# Nanobody variants against ribosomal protein uL23

The target is large ribosomal subunit protein uL23.

Target sequence: MDPYDIILHPYVTEKTMRMIEENNALQFVVRMDANKKMIKEAVEKIFNVKVEKVNTRITKKGKIAVVKLTPEYKAEDIGMRIGIF

Starting nanobody (VHH), numbered sequentially rather than by an antibody scheme: QVQLVESGGGLVQAGGSLRLSCAASGRGLFILEQGWYRQAPGKQRELVAAIDFFGRTNYGDFVKGRFTISRGNAKNTVYLQMNSLSVEDTAVYYCAARVIPILGDNDDEIEFDDYWGQGTQVTVSS

In silico complex, binder last:
């Protein structure tokens, strides 16, 4: 499956922006039928990083993934690259 | 409220080049995609080039490698380098952006908004 079809857009709030720096984690709205493995693989391929952990939740806004990177990668760098900052 | 400011249009001889720019401004927004559409008299508006937040680009079929869209350092600005222009490229070129607001902690809904610039005329003479 095309990784760009799994990750729909970043989920950007003041809180999620703080989590990038504080928790080394990004949040995305993802396809409703995507599982944690698919999300991990998509993020790793799109951004050329390693993912430590994926958590998902279903909300009114869709399926939200919290994607924590391994320590050698900085989520803040990804945030700058995609235009969050 | 988002504003799109275009520049770079004008008159150019066939075979020449132009560079268009579009700066997006507004508070508390995230740009999902930004790009250029064009409309010649009597024709429907058509995609020229777009770049999404991943950095992926999409071009209209007529571009055939002649145009390149890029994003500036400021991330809110896109450029369209147009090379090998022909008379068929004569049109009004519109900057467009799809955005979402950066949400507050109490906001429940994601609403996509599409914004358009006023357009800049590109005229290619033979």
């Amino acid at each position: 499956m095309d990784p760009y079809d799994i990750i729909l857009h970043p989920y950007v709030t003041e809180k999620t922006m703080r989590m990038i720096e504080e928790n080394n984690a990004l949040q995305f709205v993802v396809r409703m039928d995507a599982n944690k493995k698919m999300i991990k693989e998509a993020v790793e391929k799109i951004f050329n990083v390693k993912v430590e952990k994926v958590n998902t939740r279903i909300t009114k806004k869709g399926k939200i993934a919290v994607v924590k990177l391994t320590p050698e990668y900085k989520a803040e760098d990804i945030g700058m690259r995609i235009g969050i900052f | 409220q988002v504003q799109l400011v275009e520049s770079g249009g004008g008159l150019v001889q066939a075979g020449g080049s132009l560079r268009l720019s579009c700066a997006a401004s507004g508070r508390g927004l995230f740009i999902l995609e930004q790009g250029w559409y064009r409309q010649a008299p009597g024709k429907q508006r058509e995609l020229v080039a777009a770049i999404d937040f991943f950095g992926r680009t999409n071009y209209g079929d007529f571009v055939k490698g002649r145009f390149t869209i890029s994003r500036g350092n400021a991330k809110n600005t896109v450029y369209l380098q147009m090379n090998s222009l022909s008379v068929e490229d004569t049109a009004v070129y519109y900057c467009a952006a799809r955005v979402i607001p950066i949400l507050g902690d109490n906001d429940d809904e994601i609403e996509f908004d599409d914004y358009w610039g006023q357009g800049t005329q590109v005229t290619v003479s033979s």

All structures and binding outcomes here are computed predictions, and none comes from an experiment.

## 1. Arg56 and Leu103

The first design puts methionine in place of the binder's Arg56 and glutamine in place of its Leu103. Arg56, in CDR2, rests against target Tyr4. Leu103, in CDR3, touches target Thr13 and forms backbone-to-backbone hydrogen bonds with Val12 and Glu14.

Predicted binding is about the same, and the starting sequence remains the working design. Met56 still meets Tyr4, while Gln103 keeps only the bond to Glu14. The lost contacts may be dispensable, or the replacements may offset each other.

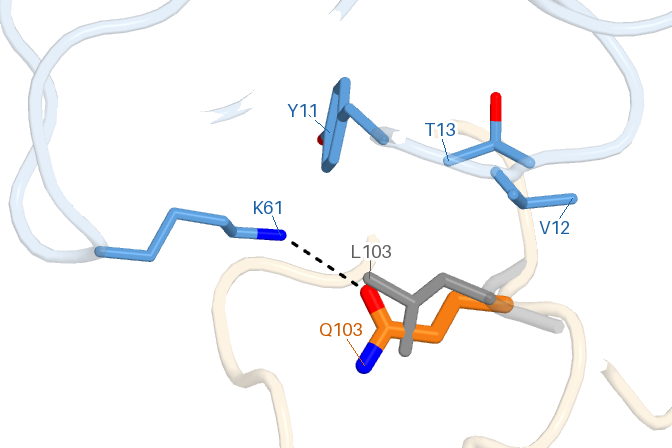
Glutamine (orange) in place of binder Leu103 (gray), with target Tyr11, Val12, Thr13 and Lys61 in blue. Only one of the repeated predictions is pictured each time, with dashes for its possible hydrogen bonds; the description keeps to bonds found in a majority of the models.

## 2. Gly104 and Asn106

CDR3 receives arginine in place of Gly104 and proline in place of Asn106. Neither original residue has a lasting contact with the target.

This design scores far above the start and becomes the working design. Arg104 forms a salt bridge with target Glu14, and the Pro106 backbone accepts a hydrogen bond from target Lys61. Elsewhere, binder Phe30 and Lys75 reach target Ile82 and Arg81, respectively, while binder Phe53 leaves target Leu8. Removing a flexible glycine and adding a rigid proline may hold the loop in a suitable shape, but neither replacement can be credited alone.

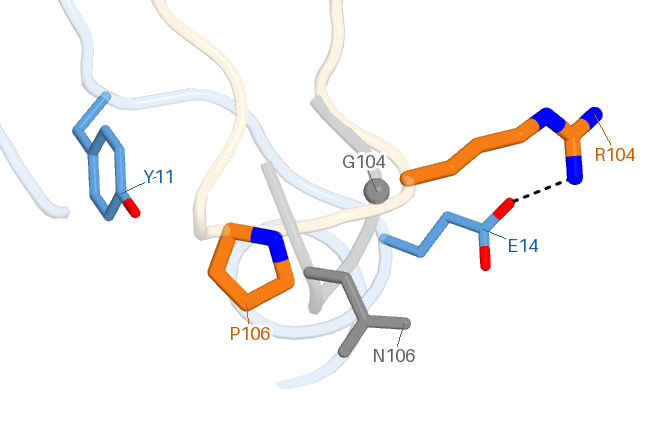
Arginine in place of Gly104 and proline in place of Asn106, with target Tyr11 and Glu14.

## 3. Arg56 and Ile100

The binder takes asparagine in place of Arg56, which lies against target Tyr4, and phenylalanine in place of Ile100, a CDR3 residue touching target His9.

Predicted binding is far weaker, so neither replacement is kept. The binder has no reliable placement from which to read new contacts. An aromatic ring may be too bulky beside His9, although the shorter side chain at position 56 could also contribute.

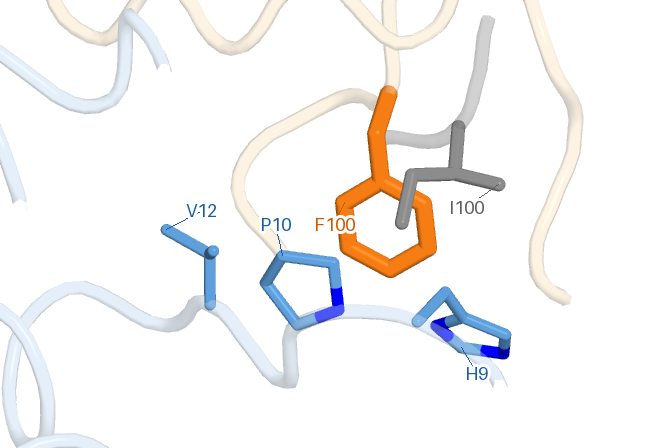
Phenylalanine in place of Ile100, with target His9, Pro10 and Val12.

## 4. Asp108

This design has valine in place of Asp108, a CDR3 residue whose backbone hydrogen-bonds to target Lys61.

The predicted effect is strongly negative, and Asp108 stays. Val108 makes the same backbone bond, so the contacts do not explain the result. One possibility is that valine, which branches close to the backbone, favors a different loop shape.

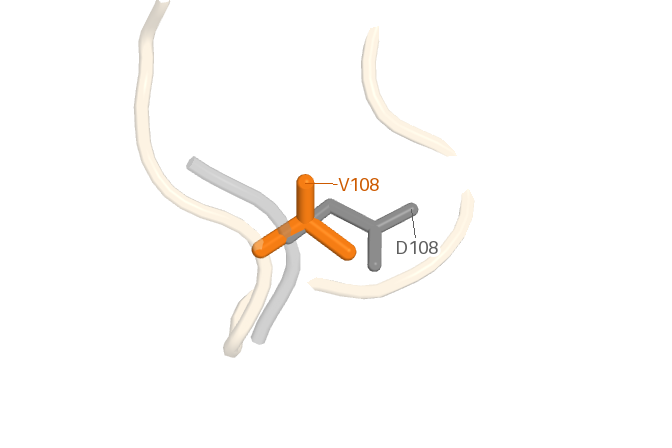
Valine in place of Asp108, with no target residue near enough to be drawn.

## 5. Ile100 and Ile102

Leucine goes in place of both Ile100 and Ile102 in CDR3. The first isoleucine touches target His9, and the second lies across target Val12 and Thr13.

The pair is expected to reduce affinity greatly and is not carried forward. The modelled complex is too uncertain to assign contacts. Because leucine matches isoleucine in size and is similarly nonpolar, the result suggests that side-chain shape matters at one or both positions.

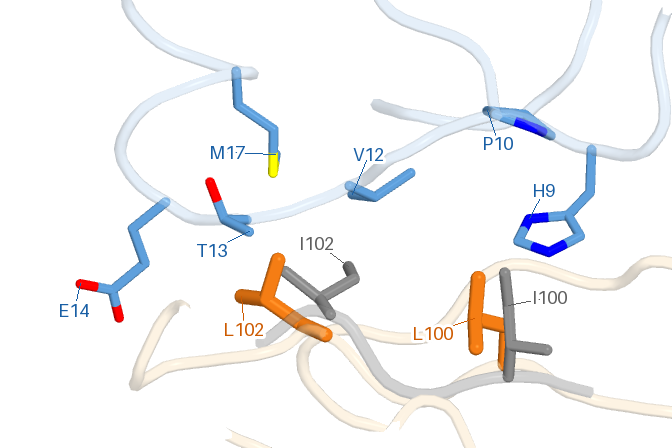
Leucines in place of Ile100 and Ile102, with target His9, Pro10, Val12, Thr13, Glu14 and Met17.

## 6. Phe54 and Leu103

Here the binder has leucine in place of Phe54 and proline in place of Leu103. Phe54, in CDR2, sits among target Tyr4, Ile7, Ile46 and Phe47. Leu103 pairs with the target backbone at Val12 and Glu14 and touches Thr13 and Lys61.

The variant scores below the working design and is set aside. Leu54 loses Ile7, Pro103 retains only Thr13, and binder Arg104 loses its salt bridge. In exchange, binder Phe53 regains target Leu8, and binder Arg56 bonds to the target's Tyr4 backbone and forms a salt bridge with Asp5. Proline has no amide hydrogen to donate, so broken backbone pairing is a plausible cause, though this design does not isolate it.

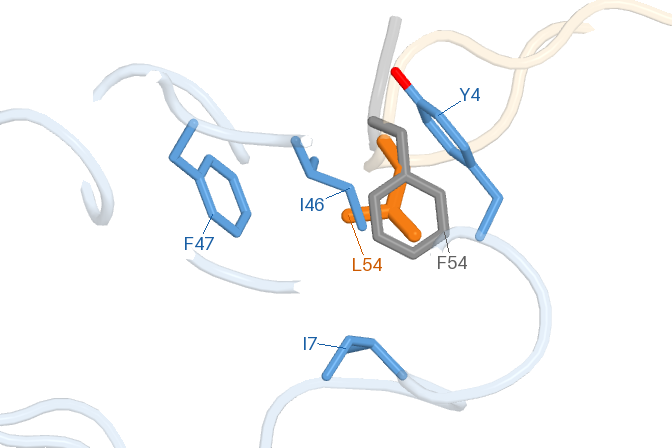
Leucine in place of Phe54, with target Tyr4, Ile7, Ile46 and Phe47.

## 7. Arg56 and Ile110

The replacements are valine in place of Arg56, next to target Tyr4, and tyrosine in place of Ile110, a CDR3 residue nestled against target His9, Tyr11 and Lys61.

Together they are predicted to impair binding severely, and the working design stands. Val56 still touches Tyr4. Tyr110 stays against His9 and Lys61 and adds a hydrogen bond to His9, but loses Tyr11. Binder Ile100 also leaves His9, while binder Phe53 picks up target Leu8. The larger ring may fit this site poorly despite its new bond, although losing the arginine could matter too.

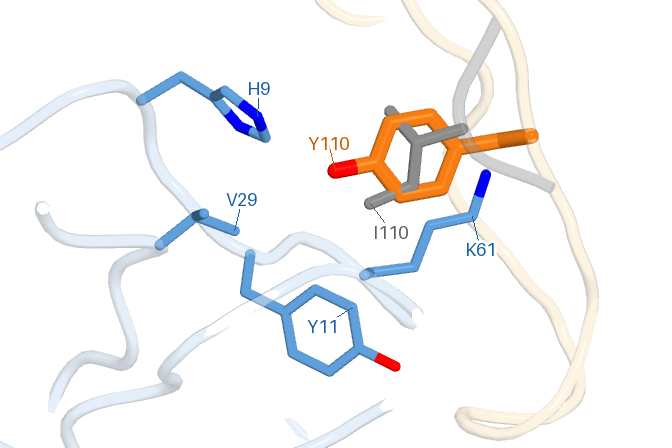
Tyrosine in place of Ile110, with target His9, Tyr11, Val29 and Lys61.

## 8. Phe54

The only replacement is leucine in place of Phe54, whose ring contacts target Tyr4, Ile7, Ile46 and Phe47.

The predicted effect is roughly neutral, and the working design keeps Phe54. Leu54 reaches the same residues, suggesting that this hydrophobic patch does not require a ring. Binder Phe53 and Arg56 gain the same contacts as in design 6, and binder Leu103 slips away from target Lys61. The comparison points to Pro103 as the likely liability in design 6.

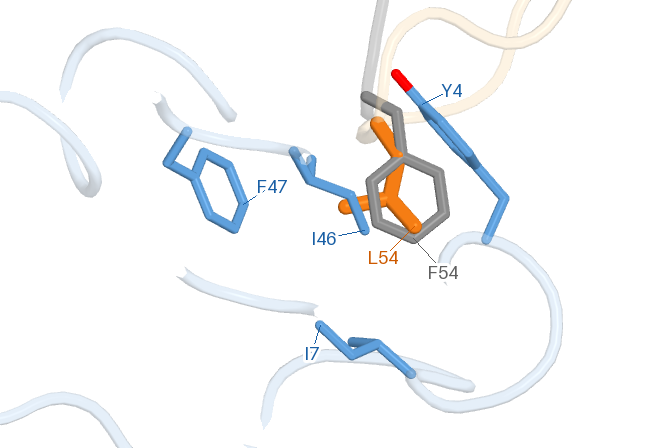
Leucine in place of Phe54, among target Tyr4, Ile7, Ile46 and Phe47.

## 9. Phe30 and Ile102

This design carries tryptophan in place of Phe30 and phenylalanine in place of Ile102. Phe30, in CDR1, touches target Pro10, Val12, Ile82, Gly83 and Ile84, while Ile102 meets target Val12 and Thr13.

It scores far below the working design and is dropped. No dependable binding arrangement emerges. Both replacements add bulk near Val12, so crowding is a reasonable guess, but their separate effects are unknown.

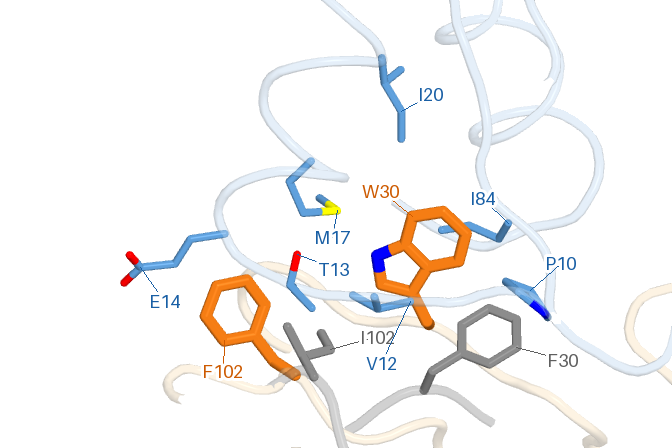
Tryptophan in place of Phe30 and phenylalanine in place of Ile102, with target residues including Pro10, Val12, Thr13, Met17 and Ile84.

## 10. Phe30 and Asp113

The binder receives valine in place of Phe30 and serine in place of Asp113. Phe30 spans target Pro10, Val12 and Ile82 through Ile84, whereas Asp113, in CDR3, makes no consistent target contact.

Predicted binding is stronger, and both replacements enter the working design. Val30 touches only Val12, and Ser113 remains off the interface. Binder Phe53 gains target Leu8, and framework Arg71 bonds to the backbone of target Arg81. Binder Lys75 leaves target Arg81 and Gly83, and the salt bridge from binder Arg104 disappears. A smaller residue at position 30 may let the binder settle differently, or serine may influence CDR3 indirectly; the contacts do not decide between these.

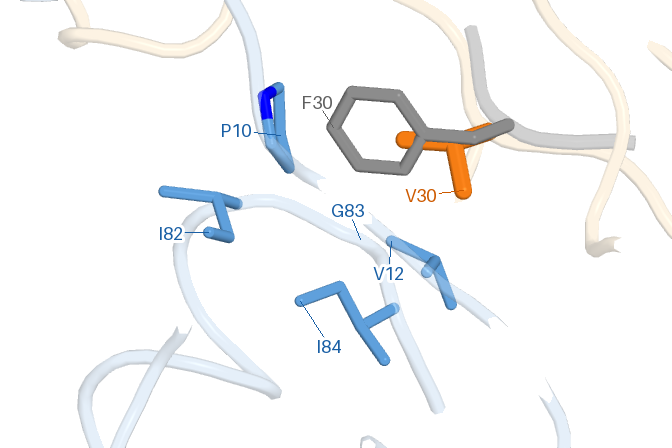
Valine in place of Phe30, with target Pro10, Val12, Ile82, Gly83 and Ile84.

## 11. Phe53

CDR2 takes glutamate in place of Phe53, whose ring lies against target Ile7, Leu8, His9, Pro10 and Ile82.

The replacement is expected to reduce affinity sharply, so Phe53 is retained. Glu53 holds on to Ile82 alone. Binder Arg71 loses its bond to target Arg81, although binder Arg104 recovers its salt bridge with target Glu14. The likely cost is exchanging a broad nonpolar contact for a charge on a largely hydrophobic surface.

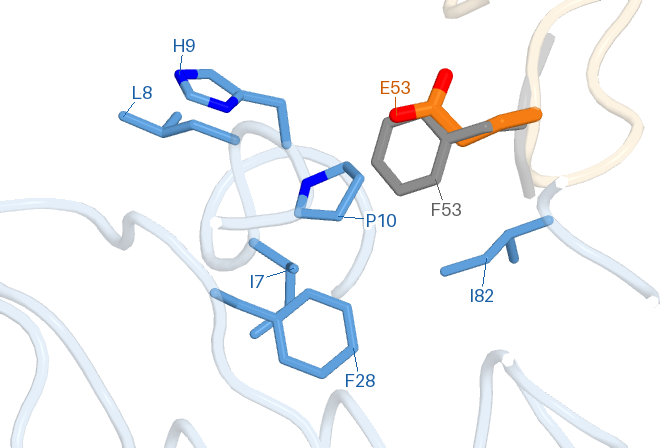
Glutamate in place of Phe53, with target Ile7, Leu8, His9, Pro10, Phe28 and Ile82.

## 12. Arg56 and Ile110

This design combines leucine in place of Arg56, which touches target Tyr4, with tyrosine in place of Ile110, which touches target His9, Tyr11 and Lys61.

Predicted binding is much weaker, and the working design is unchanged. Leu56 keeps Tyr4, while Tyr110 again gains a hydrogen bond to His9 and gives up Tyr11. Binder Arg71 and Arg104 change contacts as in design 11. Tyrosine is the replacement shared with design 7 and therefore the likelier cause, though neither design tests it alone.

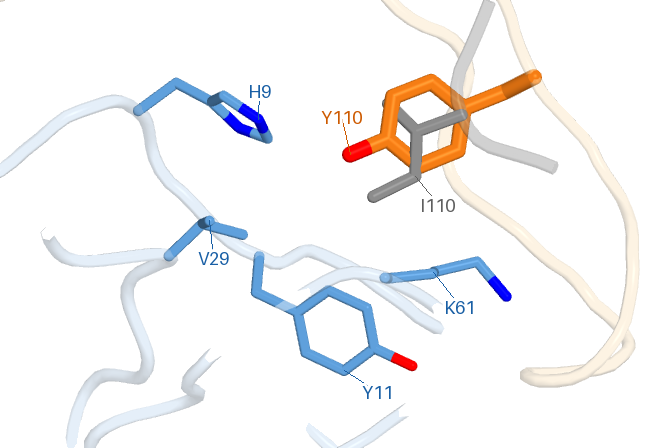
Tyrosine in place of Ile110, beside target His9, Tyr11, Val29 and Lys61.

## 13. Leu29 and Asp108

The binder has threonine in place of Leu29, a CDR1 residue that only grazes target Gly83, and tyrosine in place of Asp108, whose backbone bonds to target Lys61.

The variant scores about level with the working design and is not adopted. Thr29 has no persistent contact, and Tyr108 preserves the backbone bond. Binder Arg104 leans on target Glu14, while binder Arg71 releases target Arg81. Tolerance of tyrosine suggests that the trouble in design 4 lies more in valine's shape than in the lost charge, although the surrounding sequence differs.

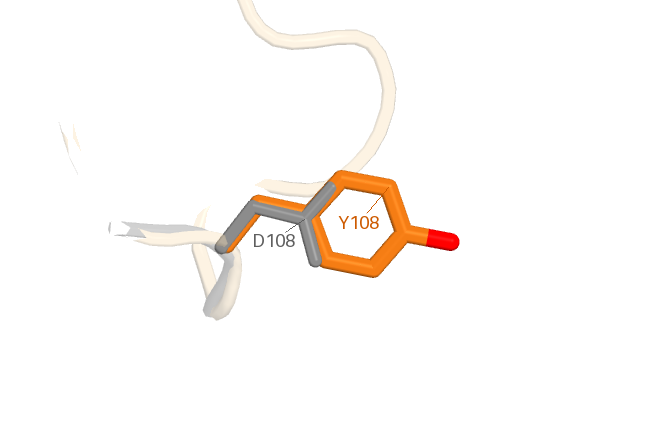
Tyrosine in place of Asp108, with no target residue close enough to show.

## 14. Phe54

Leucine goes in place of Phe54, now in a binder carrying Val30 and Ser113. In this setting the ring touches target Tyr4, Ile7 and Ile46.

The replacement is predicted to improve binding and joins the working design. Leu54 keeps those contacts and adds target Phe47. Binder Arg56 gains a salt bridge with target Asp5, and binder Arg71 loses its bond to target Arg81. That salt bridge also appears in the neutral design 8, so the difference may be that leucine here restores a Phe47 contact that phenylalanine no longer makes.

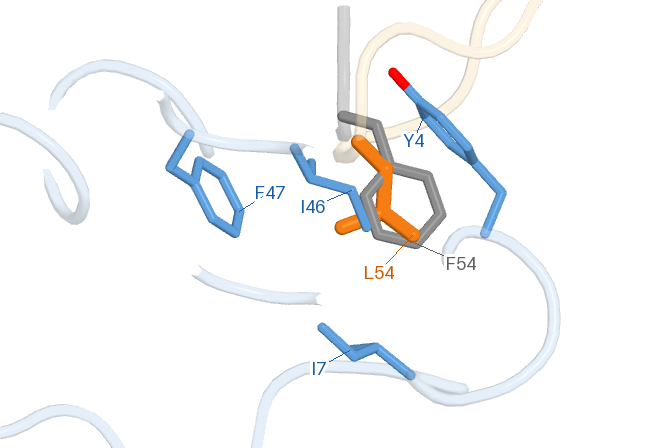
Leucine in place of Phe54, alongside target Tyr4, Ile7, Ile46 and Phe47.

## 15. Leu103 and Arg104

CDR3 receives isoleucine in place of Leu103 and phenylalanine in place of Arg104. Leu103 touches target Thr13 and pairs with the backbone of Val12 and Glu14, while Arg104 only brushes Glu14.

The predicted effect is negative, and neither replacement is kept. Ile103 contacts target Tyr11 and Thr13 and still bonds to Val12, but its backbone bond to Glu14 is gone. Phe104 rests against Glu14. That missing bond, also absent with proline but preserved with glutamine, may explain the decline, though a cost from phenylalanine cannot be excluded.

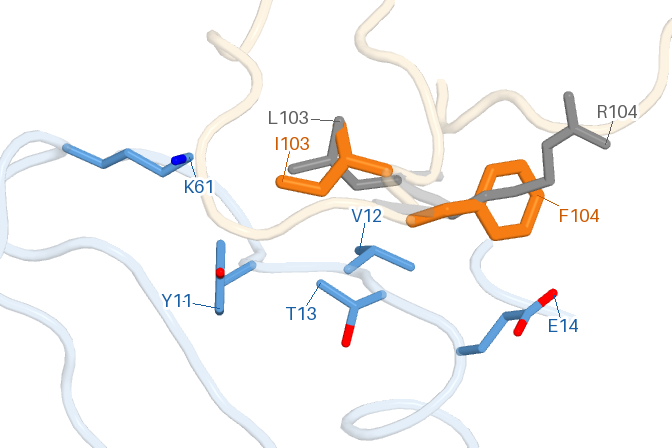
Isoleucine in place of Leu103 and phenylalanine in place of Arg104, with target Tyr11, Val12, Thr13, Glu14 and Lys61.

## 16. Arg104

This design reverses a charge, with glutamate in place of Arg104, which makes only glancing contact with target Glu14.

Predicted binding is essentially unchanged, and Arg104 stays. Glu104 is similarly peripheral to Glu14, and binder Ile100 gains target Pro10. Positive charge at position 104 thus seems unnecessary in this setting, which cautions against attributing the gain in design 2 to its salt bridge.

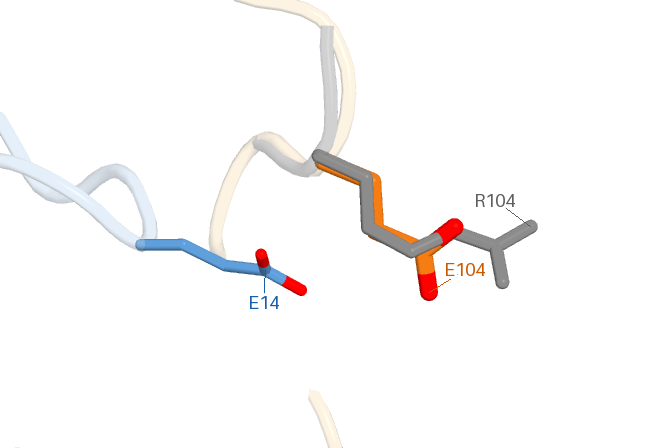
Glutamate in place of Arg104, with target Glu14.

## The resulting design and what uL23 favors

The best design overall is design 14: QVQLVESGGGLVQAGGSLRLSCAASGRGLVILEQGWYRQAPGKQRELVAAIDFLGRTNYGDFVKGRFTISRGNAKNTVYLQMNSLSVEDTAVYYCAARVIPILRDPDDEIEFSDYWGQGTQVTVSS

It carries Val30, Leu54, Arg104, Pro106 and Ser113. Its predicted binding is far stronger than that of the start, and its interface is modelled with confidence.

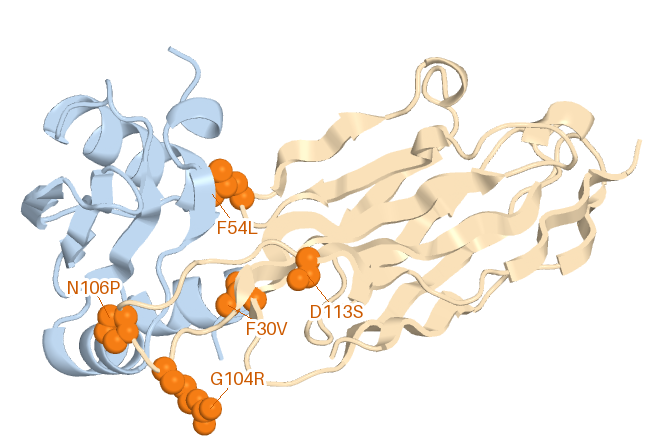
The whole final complex, with the target in pale blue, the binder in pale orange and side chains that differ from the start as orange spheres.

The predictions favor a largely hydrophobic interface with closely fitted side chains. In CDR2, aromatic Phe53 covers target Ile7 through Pro10, Phe28 and Ile82. Position 54 suits a nonpolar residue against target Tyr4, Ile7, Ile46 and Phe47, with leucine preferred once Val30 and Ser113 are present. Binder Arg56 adds salt bridges to target Asp2 and Asp5, though its own contribution is not isolated. In CDR1, a small valine suffices beside target Val12 and Ile84.

In CDR3, the predictions favor keeping isoleucine at positions 100, 102 and 110, along the target stretch from His9 to Thr13, with binder Leu32 and Phe112 also flanking His9. Position 103 appears to need a residue that preserves backbone pairing, especially with target Glu14. Binder Pro106 and Asp108 engage target Lys61 through their backbones, while the charge at position 104 seems to matter little.

The clearest replacements to avoid are glutamate at position 53 and valine at 108. On the less certain evidence of paired replacements, the predictions also disfavor tryptophan at 30, aromatic rings at 100, 102 or 110, leucines at 100 and 102 together, and proline or isoleucine at 103.